User: The target is a Lysinibacillus phage tail tube protein: MIFNFKDSVSVVGGIILTGFMDGTPVEAEKNEDTFSQHVGADGAVTYNESADETGTFTFTLKQDSSVLPMLDALLKSKEPFNVSITDSKRKKRVSGLNCHFSKNPTFSRGAEVDAVEYTILAAQYKED
The starting nanobody is: EVQLVESGGGLVQPGGSLRLSCAASGFTFSFYVMSWVRQAPGKGLEWIGRIFSGGVTEYNPSLESLVTISRDNSKNTLYLQMNSLRAEDTATYYCARDIMFADYGDYFDFDYWGQGTTVTVSS

In silico complex, binder last:
Amino acid sequence: MIFNFKDSVSVVGGIILTGFMDGTPVEAEKNEDTFSQHVGADGAVTYNESADETGTFTFTLKQDSSVLPMLDALLKSKEPFNVSITDSKRKKRVSGLNCHFSKNPTFSRGAEVDAVEYTILAAQYKED
Amino acid sequence: EVQLVESGGGLVQPGGSLRLSCAASGFTFSFYVMSWVRQAPGKGLEWIGRIFSGGVTEYNPSLESLVTISRDNSKNTLYLQMNSLRAEDTATYYCARDIMFADYGDYFDFDYWGQGTTVTVSS
């Protein structure tokens, strides 16, 4: 799910994220499909509901964003945290419970603005 | 073990003011959104507001002019300042660790709660 960042608030732990890169700086998705389809040799179809509730959040910020020190402290702490993205216009919320950063952030140099990308895994991903 | 302990409740006259405190322990306080919630006798829960790590606040619109939430991350303490108190503000006040996201008291998602502190507004 891609959010319009102008009308949404992204929270990682207790931190309101600011200083987003342009393009698609906020992505959230459930890791597995809710149902999978099996087509048997005779053409019969079976649907299986996944028990996997995990999800992934990706946030891409400018390297001069004021929230980076707090995000880095949270990352180094290795403490679990929660993630929430709220789109006030659509009255839509995506949440991650019991989250951790999957890896150190990815730094990139742009033509004009340098970026940092955080990848966060959620043990429980939910959309309202 | 996560613990939240409210204090500062008591009897106050109408028009008075009161400051509540919530002492947090067992987690890194500065990494969490914190909320105040109240429950009047015989009523449901009413969300008062929340405060983010950096001090940004969001309030229940019906209460915004009456309350101020603050935090001191160095002391692991959450505060609620209430002014111009009325009889209808009589309630048990709870601090809660906010998972996110109730829309202005319609929905709450809190994983830890304090035991509450009681405020009675009476002449």
Where do they meet?

Advisor: Structures and outcomes here are computed, not measured. With each chain numbered sequentially, binder CDR1 meets the target around A73 to P80, while CDR2 covers target V11, G14 and I16.

User: The first candidate is D109S, at a CDR3 position with no steady target contact. Is the binder predicted to attach better?

Advisor: No, about as before, so D109 stays. Serine makes no lasting contact either, which probably explains the tie.

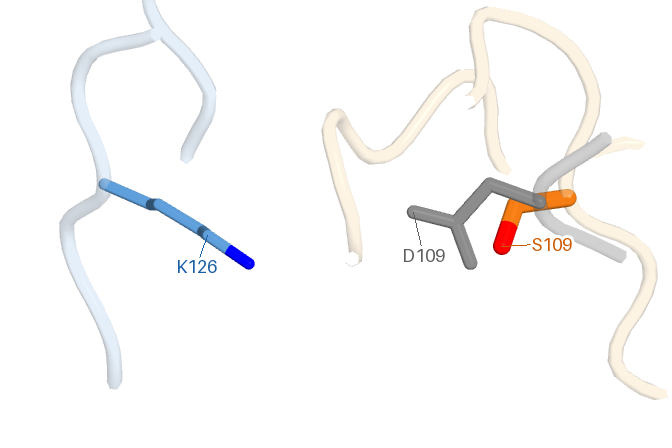
D109S with target K126, showing the old side chain in gray, the new in orange and the target in blue. Only one of the repeated predictions is pictured each time, with dashes for its possible hydrogen bonds; only those that persist from model to model count as bonds in the text.

User: Binder F52 rests on target V11 and I16, while M100 in CDR3 grazes target V11, S84 and R93. Do F52W and M100Q make a stronger predicted partner?

Advisor: No, a far weaker one, with no reliable pose. Tryptophan may be too bulky, but neither swap is isolated.

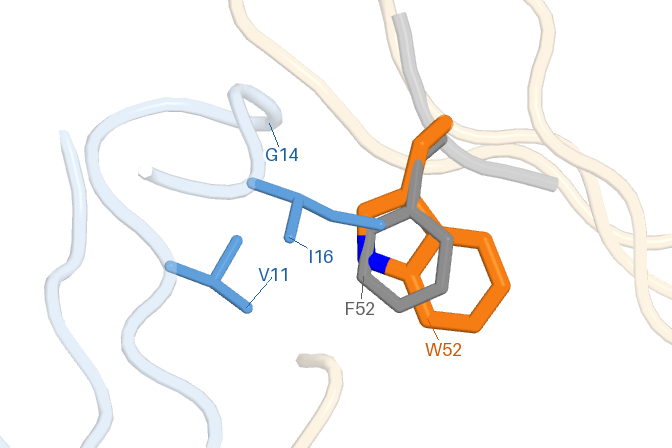
F52W with target V11, G14 and I16.

User: Binder F31 lies against target A73, L74, S77 and E79, and shares a backbone hydrogen bond with G14. Is modelled binding better after F31L?

Advisor: It's worse, and the binder cannot be placed confidently. Leucine may cover this largely helical patch less fully than an aromatic ring.

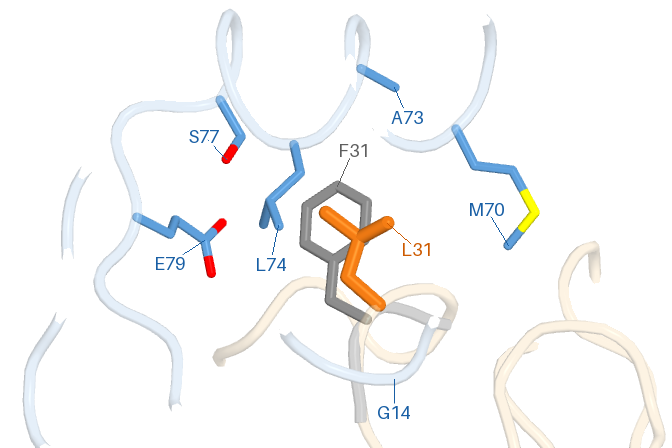
F31L with target G14, A73, L74, S77 and E79.

User: Binder Y32 hydrogen-bonds to the backbone of target P80, while Y104 in CDR3 has no stable contact. With Y32N and Y104F, is the binder expected to attach better?

Advisor: Yes, far better, making this the best design so far. N32 only brushes target G13 and G14, but F104 settles against T86, S88, K91 and K92, with a backbone hydrogen bond to D128. Binder S53 gains contact with target I15, binder I99 with target L97, and binder M100 adds a backbone bond to target S95. Binder F31 leaves target E79. Better seating of CDR3 on the target's strands may explain the gain, though this pair alone cannot show which swap matters.

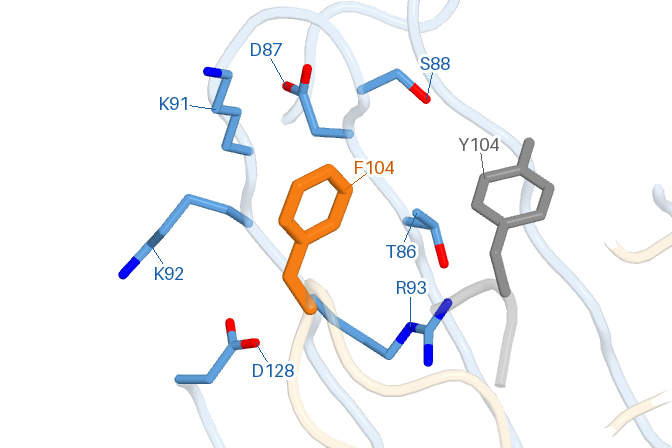
Y104F with target T86, S88, K91, K92 and D128, the old binder overlaid on the new pose.

User: Binder A102 has a backbone hydrogen bond to target R93. Does adding A102Y give a stronger computed partner?

Advisor: No, a much weaker one. Tyrosine reaches target T86, but the R93 bond goes, as do binder M100's bond to target S95 and binder F101's packing against target G96 and K126. The large ring probably displaces the loop.

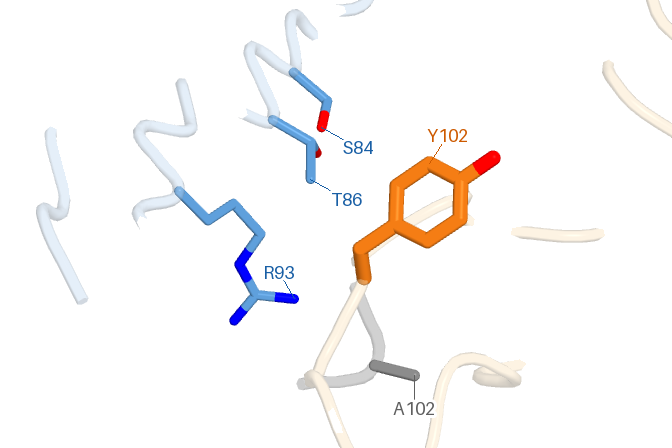
A102Y with target S84, T86 and R93, the old binder overlaid on the new pose.

User: S30 in CDR1 just skims target G13. Is predicted binding better after S30I, or not?

Advisor: Better, yes, so it joins Y32N and Y104F in the best design so far. Isoleucine lightly touches target G13 and M70. A nonpolar group may suit the methionine, but such slight contact hardly explains the gain.

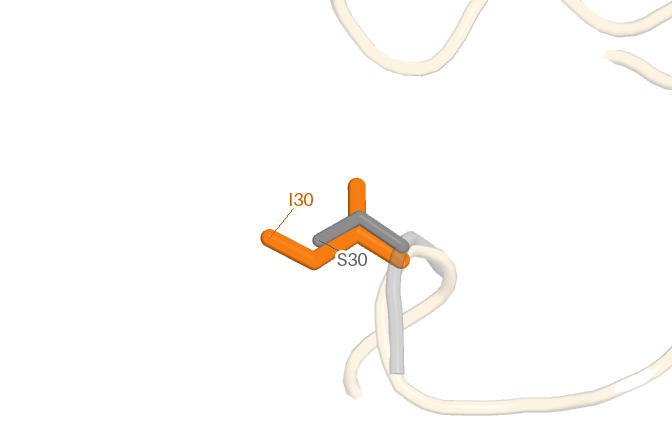
S30I, with no target residue close enough to draw.

User: Binder F52 covers target V11 and I16. Binder F101 lies across target S95, L97, Q124 and K126, with a backbone bond to K126. Do F52Y and F101S improve modelled attachment?

Advisor: No, the binder attaches less well. Y52 keeps the same contacts, but S101 has only a backbone bond to target R93. Nearby backbone bonds rearrange and binder T28 loses target E79, although binder I30 and A102 gain packing on target M70 and K126, respectively. Losing the F101 ring plausibly hurts, but F52Y may contribute.

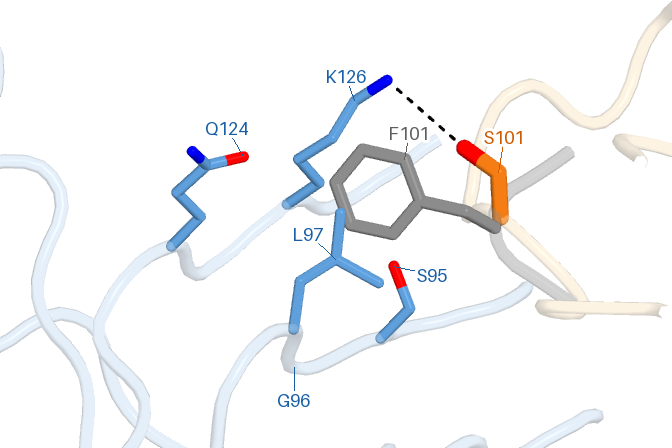
F101S with target S95, G96, L97, Q124 and K126.

User: Suppose F52Y comes instead with D106G, where the CDR3 aspartate grazes target R93. Is that a stronger predicted partner?

Advisor: No, a weaker one. Y52 still covers target V11 and I16, and G106 has no steady contact. The hydroxyl may suit that nonpolar patch poorly, or glycine may loosen the loop. The contacts don't settle it.

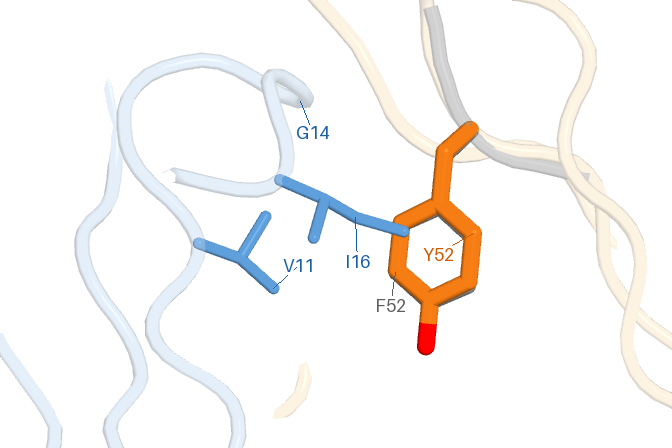
F52Y with target V11, G14 and I16.

User: Binder F104 sits against target T86, S88, K91 and K92, with its backbone bond to D128. Is computed binding better after F104Y?

Advisor: Not better, essentially unchanged, so F104 stays. Tyrosine keeps all those contacts, and binder V33 picks up target G14. Either ring seems to serve, which suggests that Y32N drives the earlier paired gain.

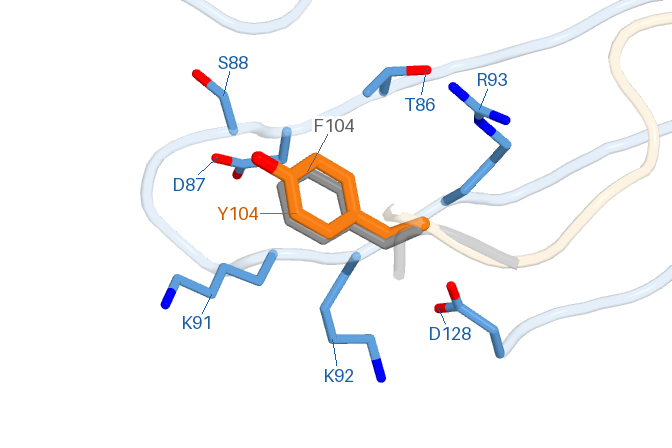
F104Y with target T86, S88, K91, K92 and D128.

User: F104E replaces that same ring with an acid. Is the binder predicted to attach better?

Advisor: No, less well. Glutamate only skims target K91 and R93. Binder D103 stops packing against target D128, though binder V33 gains target G14. Nearby positive charges apparently cannot make up for the ring's broad contact.

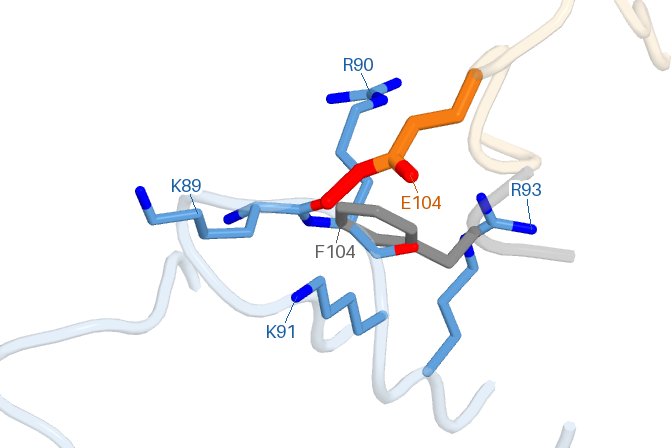
F104E with target K89, R90, K91 and R93, the old binder overlaid on the new pose.

User: Binder M100 rests on target S84 and has backbone bonds to S84 and S95. Does M100Q, with F104D replacing the ring, make a stronger modelled partner?

Advisor: No, a far weaker one. Q100 keeps only the S95 bond, and D104 sits near the negative target D128. Binder I99, A102 and D103 lose contacts with target L97, R93 and D128, respectively. Repulsion and lost packing are likely causes, though each swap's share is unknown.

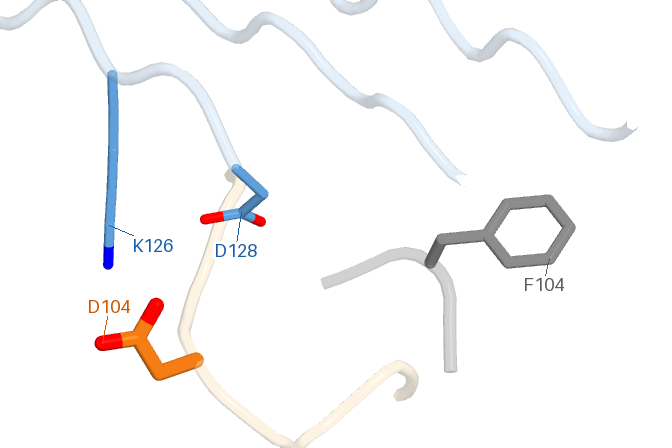
F104D with target K126 and D128, the old binder overlaid on the new pose.

User: Back at binder A102, with its backbone bond to target R93, is predicted binding better after A102D?

Advisor: It's worse. Aspartate loses the bond and merely brushes target R93 and K126. Since tyrosine also loses it, this position seems to prefer a small side chain.

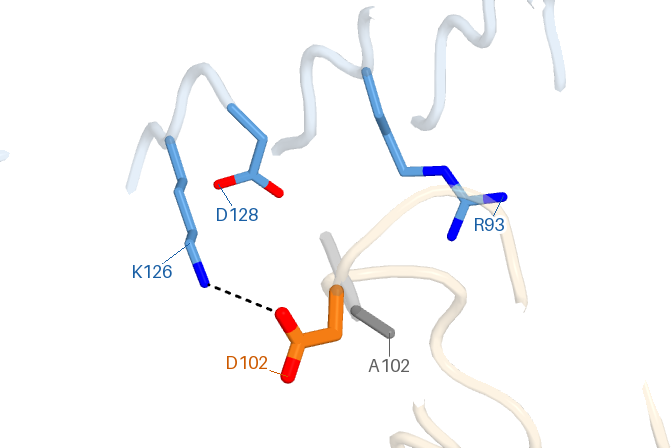
A102D with target R93, K126 and D128.

User: Binder D103 forms a salt bridge with target K126, yet also presses against the like-charged D128. Is attachment expected to improve with D103R?

Advisor: No, it is far poorer. Arginine finds no steady contact. Binder F101 and F104 lose their backbone bonds and binder I99 leaves target L97, although binder V33 gains target G14. The salt bridge probably helps anchor the loop, outweighing any repulsion.

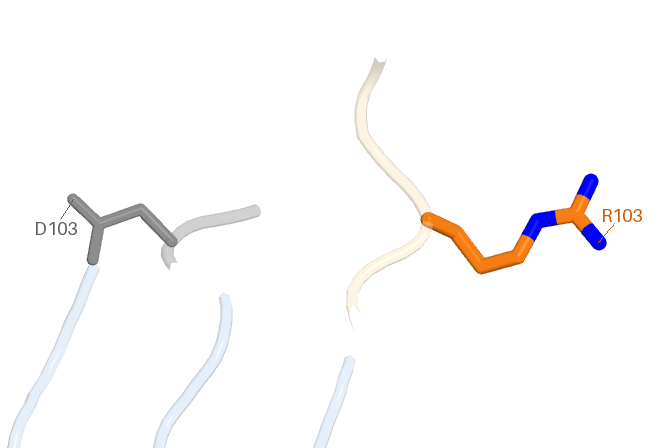
D103R, the old binder overlaid on the new pose, with no target residue close enough to draw.

User: Binder I99 touches target L97, and binder M100 holds target S84 and S95. Do I99L and M100G give a stronger computed partner?

Advisor: No, a much weaker one, and the pose shifts. L99 only grazes target N82, and G100 target V11 and S84. Despite some new packing elsewhere, binder F101 loses target K126 and binder S53 loses target I15. Glycine's flexibility or leucine's different branching could unsettle CDR3.

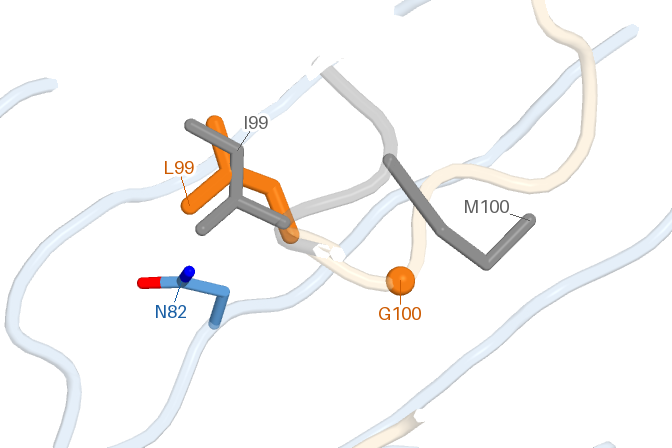
M100G and I99L with target N82, the old binder overlaid on the new pose.

User: Binder S53 hydrogen-bonds to the backbone of target G13 and G14 and nestles against G14 and I15. Binder F52 covers target V11 and I16. Is predicted binding better after F52L and S53N?

Advisor: It's far worse, with no dependable pose to inspect. Asparagine may crowd the glycine loop, or leucine may cover the nonpolar patch poorly.

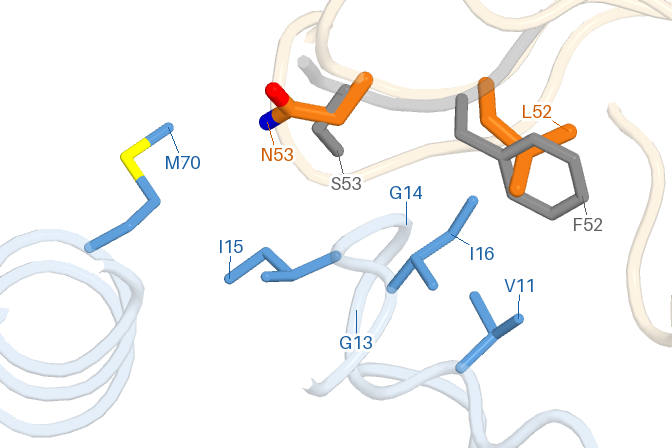
S53N and F52L with target V11, G13, G14, I15 and I16.

User: Which design comes out best overall?

Advisor: The one carrying S30I, Y32N and Y104F, predicted to bind far better than the start: EVQLVESGGGLVQPGGSLRLSCAASGFTFIFNVMSWVRQAPGKGLEWIGRIFSGGVTEYNPSLESLVTISRDNSKNTLYLQMNSLRAEDTATYYCARDIMFADFGDYFDFDYWGQGTTVTVSS

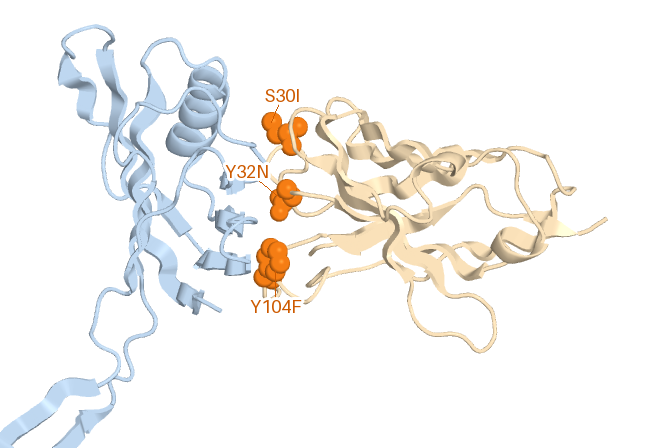
The final complex, target pale blue and binder pale orange, with side chains that differ from the start as orange spheres.

User: What does this target want from a binder?

Advisor: The predictions favor a CDR3 held along the target's strands by backbone hydrogen bonds. On the binder, that goes with nonpolar I99 and M100, aromatic F101, small A102, acidic D103 facing target K126, and phenylalanine or tyrosine at 104.

Elsewhere, they favor binder F31 on target A73 and L74, isoleucine at 30 and apparently asparagine over tyrosine at 32. Binder T28 bonds to target E79, binder F52 and V56 cover the nonpolar patch around target I16, and the binder's small, polar S53 fits the target's glycine loop. The preferences at 52, 53, 99, 100 and 101 are less certain because they rest on paired swaps.

The predictions argue against leucine at 31, bulk or an acid at 102, charge reversal at 103 and acids at 104.